# Fitting a nanobody to a helix and a strand

A binder at this site has to cover greasy side chains while accommodating the charged ones right beside them. The target, an HTH asnC-type domain-containing protein, presents a helix that mixes both kinds, next to a strand with backbone groups available for hydrogen bonding.

Target sequence: MSLLHGLDELDLKILFELTKDGHITVPLLSKKLGSNASVLYSRIKRLERRKLIKKFTIDIDDSLLGINVKATVGINRDPKLKVEIHKKLMEVSAIISISEVTGRFDIMMQVHTKDLEELHMVVIDKIGKIDGIQNTETFVELQKTDKDPFYLINDTKI

Starting nanobody: QVQLQESGGGSVQAGGSLKLSCAASGRGFIIDAMGWFRQAPGQDREFVATIFRSGNTRYADSVKGRFTISRDNAKNTGYLQMNSLKPEDTAVYYCAAYVSRENNPFTFRMYWGQGTQVTVSS

Numbering runs sequentially along each chain, with no antibody scheme. All structures and outcomes are computed rather than measured, with each effect based on a structure prediction model's interface score. Each design edits the template, meaning the best design so far.

## 1. What does D32S+F52D+F108Y do?

It scores below the template. The original D32 touches target H120, F52 covers the target helix, and F108 spans helix and strand. The variant has no reliable pose, so the contacts cannot show which edit is responsible.

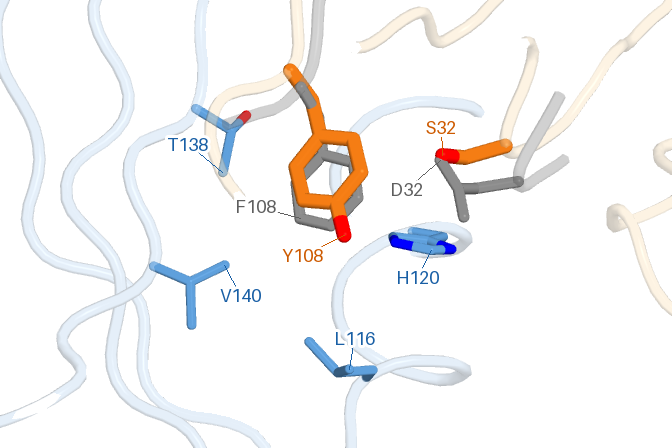
F108Y and D32S near target L116, H120, T138 and V140, with old side chains gray, new ones orange and target residues blue. Throughout, dashed lines are the polar contacts of just the one model drawn; the text counts only contacts that most of the models share.

## 2. What about D32S alone?

The score is about the same, and the template stays. Serine rests against target H120 as aspartate does, although binder R45 loses its contacts with target G128 and K129. The previous loss therefore probably involves F52D, F108Y or both.

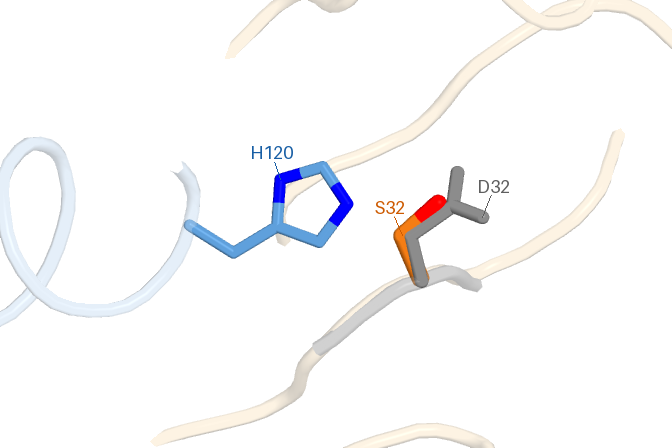
D32S beside target H120.

## 3. How does R58W fare?

It is predicted to bind more weakly. In CDR2, R58 lies against target M121 and forms a salt bridge with target D125. Tryptophan removes the charge and adds a rigid double ring, but without a dependable pose, either could be the cause.

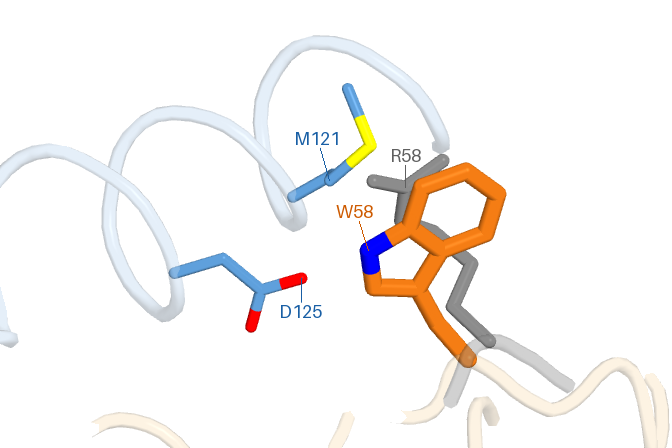
R58W beside target M121 and D125.

## 4. Does M34W make a difference?

Predicted binding is essentially unchanged, so the edit is not kept. M34 in CDR1 only grazes target I124, and tryptophan makes no consistent target contact, suggesting a peripheral position.

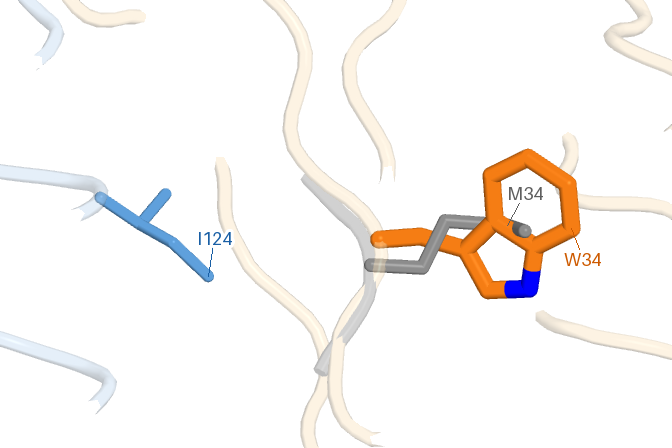
M34W near target I124.

## 5. What happens with N56S?

It scores level with the template, which keeps N56. This CDR2 asparagine both leans on target E117 and hydrogen-bonds to it. Serine retains only the hydrogen bond, which appears to be enough.

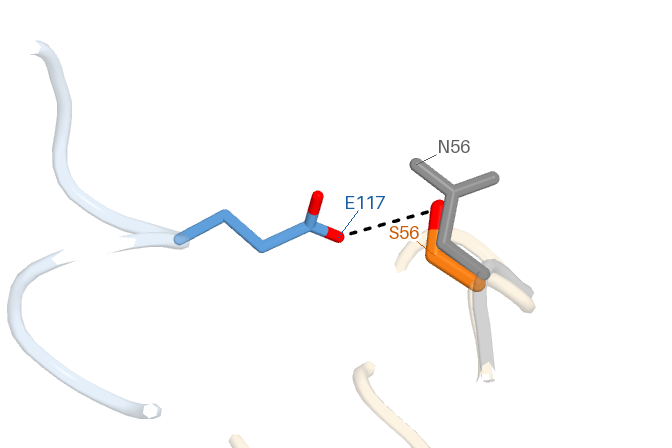
N56S beside target E117.

## 6. How does G35D+S54R+F108A compare?

This design is inferior by the score. In the template, G35 sits just within reach of target I124, S54 hydrogen-bonds to target E117, and F108 nestles among target L116, H120, T138 and V140. Placing a charge near isoleucine or removing the ring could each be costly, but no trustworthy pose emerges and no edit is isolated.

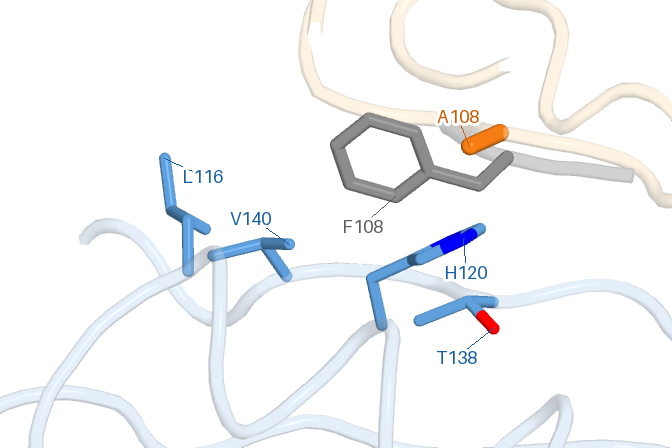
F108A among target L116, H120, T138 and V140.

## 7. What does N56Y change?

It brings a large predicted loss. Asparagine and serine both hydrogen-bond to target E117 from here, whereas the tyrosine variant cannot be placed with confidence. Tyrosine also has a hydroxyl, so its size is a likelier problem than any lack of a donor.

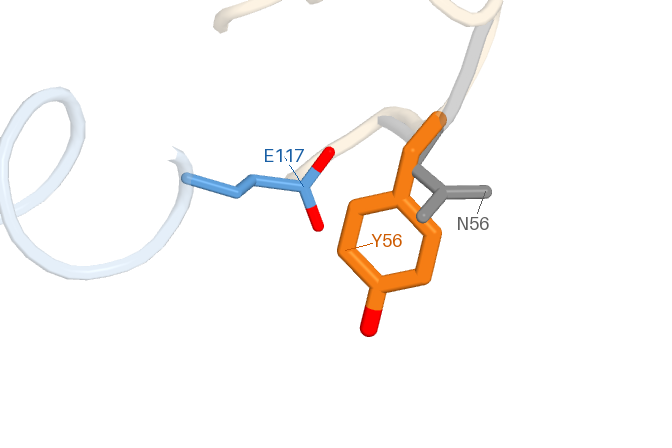
N56Y near target E117, with the variant laid onto the earlier design's pose.

## 8. Where does R58H land?

It roughly ties with the template and is not carried forward. Histidine only brushes target M121 and D125, while binder Y98 picks up contact with target I124. The arginine's salt bridge thus seems dispensable, pointing to bulk or shape as the trouble with tryptophan.

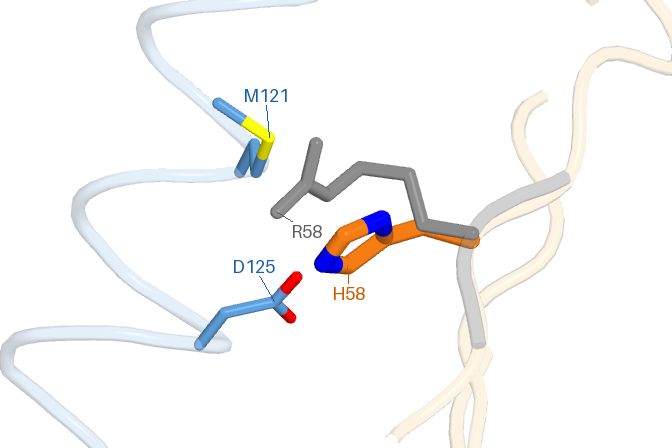
R58H near target M121 and D125.

## 9. What is the effect of F108W?

Predicted binding is weaker. F108 in CDR3 makes a backbone hydrogen bond with target T138 and fits its ring between helix and strand. Tryptophan yields no convincing pose. Since both residues are aromatic, the space may simply be too tight for the larger one.

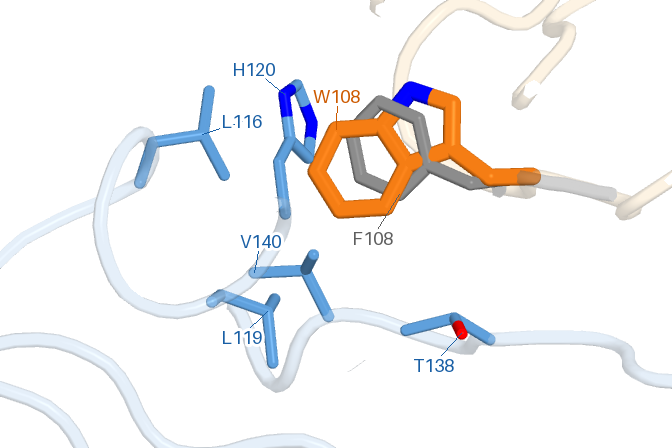
F108W among target L116, L119, H120, T138 and V140.

## 10. How does T50S score?

It scores above the template and takes its place. Threonine in this CDR2 position touches target I124 and hydrogen-bonds to target D125. Serine, one methyl group smaller, gives up the packing and keeps the bond, perhaps with more freedom to orient its hydroxyl.

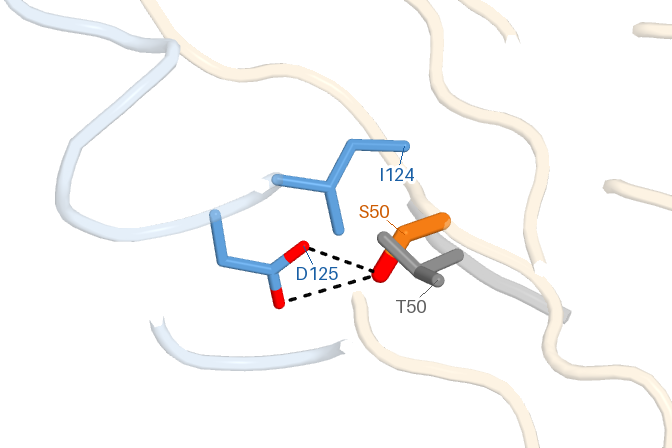
T50S beside target I124 and D125.

## 11. What comes of A33M+S50T+M110N?

The result is a predicted gain, and the template takes all three edits, including the return to T50. In CDR1, M33 packs against target H120 and I124, which alanine scarcely reaches. T50 now touches target M121, in place of serine's bond to D125.

In CDR3, N110 rests on target T136, giving up methionine's backbone bond there and its packing on target V123 and I124. M33 may take over the job of covering the helix, but no edit can be credited alone.

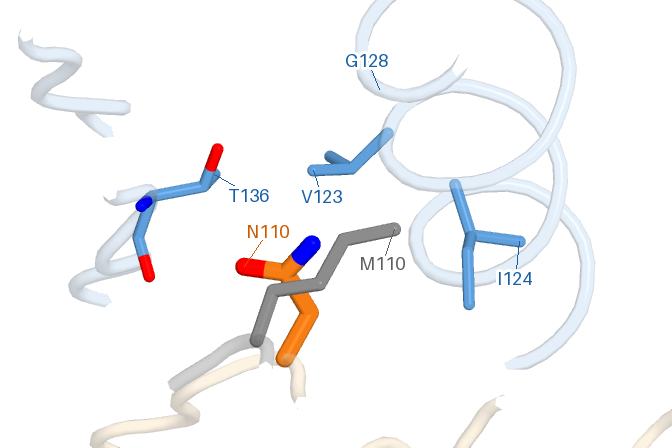
M110N near target V123, I124, G128 and T136.

## 12. How does M33A+Y98F+F108L perform?

It is far inferior by the score. A33 loses contact with target I124. L108 keeps the backbone bond to target T138 but loses the ring's packing on L116, T138 and V140. F98 retains tyrosine's helix contacts and adds target T138. Thinner packing at binder positions 33 and 108 is a plausible cause, though the edits are not separated.

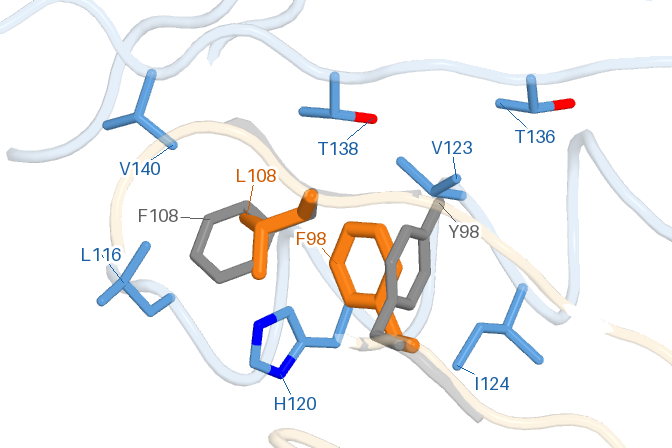
Y98F and F108L near target L116, H120, V123, I124, T138 and V140.

## 13. What follows from F52L+F106Y+F108T?

Binding is predicted to be much weaker. The template's F52 covers target E117 and M121, while F106 and F108 pair through their backbones with target V140 and T138 and pack against nearby side chains. Two rings disappear and the third gains a hydroxyl, but with the pose uncertain, the contacts cannot apportion the loss.

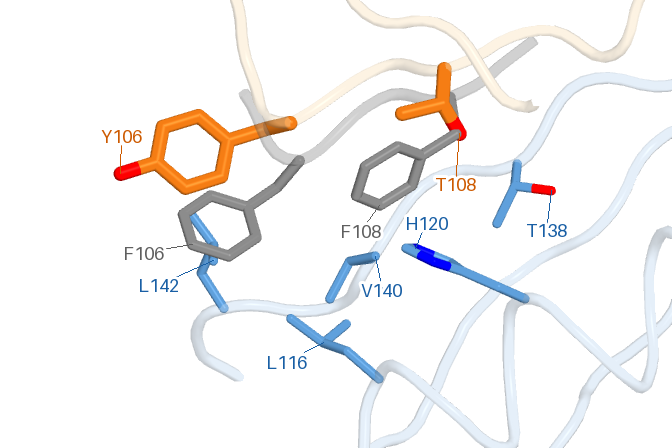
F106Y and F108T near target L116, H120, T138, V140 and L142.

## 14. What does F52I do on its own?

It scores far below the template. Isoleucine still touches target E117 but loses M121, and binder S54 and N56 both lose their hydrogen bonds to E117. The flat phenylalanine ring probably helps position CDR2 in a way that a branched side chain cannot.

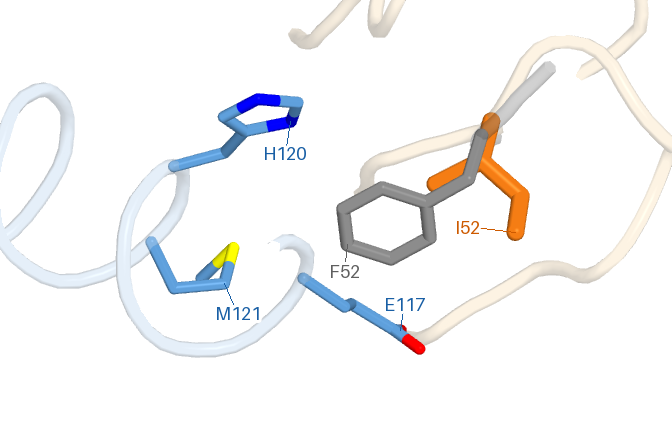
F52I near target E117, H120 and M121.

## 15. How does Y98D turn out?

It is predicted to bind far more tightly and becomes the template. Tyrosine in this CDR3 position lies across target H120, V123 and I124. Aspartate keeps only H120, but adds a hydrogen bond to it, a natural pairing for a carboxylate and a histidine NH.

Nearby, binder F108 shifts from target L116 and V140 toward L119 and V123, and binder N110 gains a backbone hydrogen bond with target T136. The gain may reflect both the new polar pairing and this resettling of the loop.

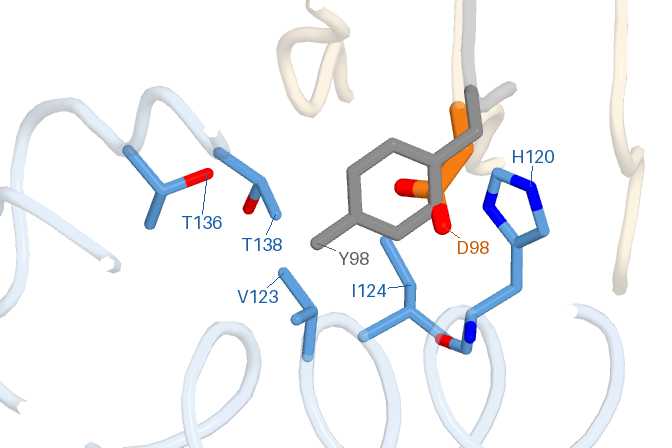
Y98D near target H120, V123, I124, T136 and T138.

## 16. What happens with R109L?

A large predicted loss follows. R109 in CDR3 forms a salt bridge with target E137, despite the like charge of target R104 nearby. With leucine, the nanobody adopts a different pose, in which L109 meets target H120. The salt bridge may help hold the loop in register along the strand.

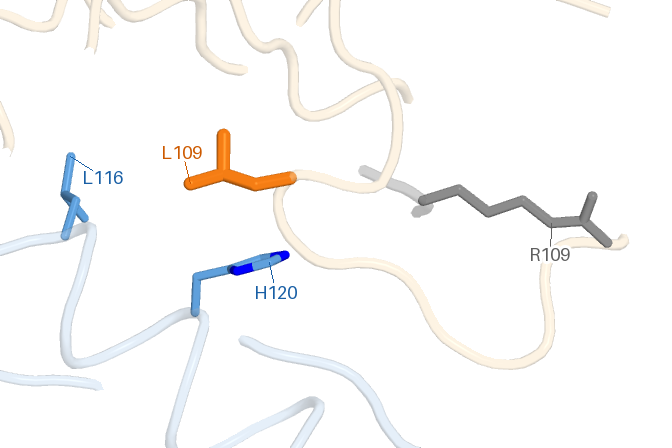
R109L near target L116 and H120, with the old binder laid onto the new pose.

## 17. How does S54Y+D98N+F108K fare?

The template remains far superior by the score. Its S54 and D98 hydrogen-bond to target E117 and H120 respectively, and its F108 sits against target L119, H120, V123 and T138. Lysine would bring a charge into that largely nonpolar space, but three simultaneous edits and an unresolved pose leave the cause open.

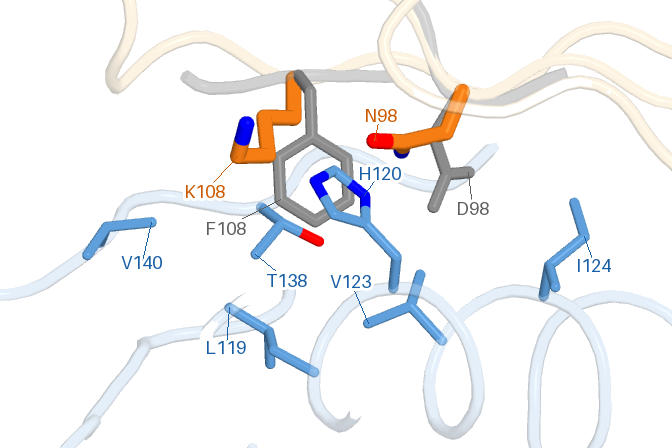
F108K and D98N near target L119, H120, V123 and T138, with the variant laid onto the earlier design's pose.

## What this target wants from a binder

Design 15 is the best overall and scores far above the start. Its net edits are A33M+Y98D+M110N.

Final sequence: QVQLQESGGGSVQAGGSLKLSCAASGRGFIIDMMGWFRQAPGQDREFVATIFRSGNTRYADSVKGRFTISRDNAKNTGYLQMNSLKPEDTAVYYCAADVSRENNPFTFRNYWGQGTQVTVSS

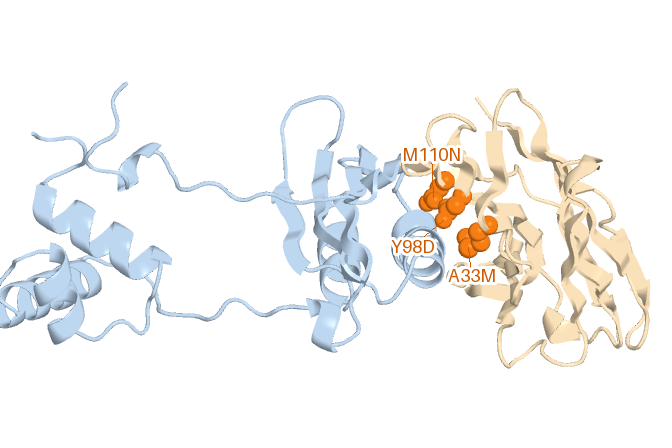
The whole final complex, with the target pale blue, the binder pale orange and side chains that differ from the start as orange spheres.

Along the helix, the predictions favor hydrophobic cover combined with short polar side chains. Binder M33, F37 and W112 cover target I124, while binder F47 and F52 cover M121. Aspartate at binder position 98, partnering target H120, gives the largest predicted gain from a single edit. Small hydrogen-bonding residues at 54 and 56 suit target E117.

Along the strand, they favor backbone pairing through binder F106 and F108, with arginine at 109 facing target E137. Binder N110 hydrogen-bonds to target T136, although neither its contribution nor that of M33 is isolated.

The predictions argue against bulky rings at binder positions 56 and 58, isoleucine at 52 and leucine at 109. They also favor leaving F108 alone: every design that replaces it scores lower, though only tryptophan is tested by itself.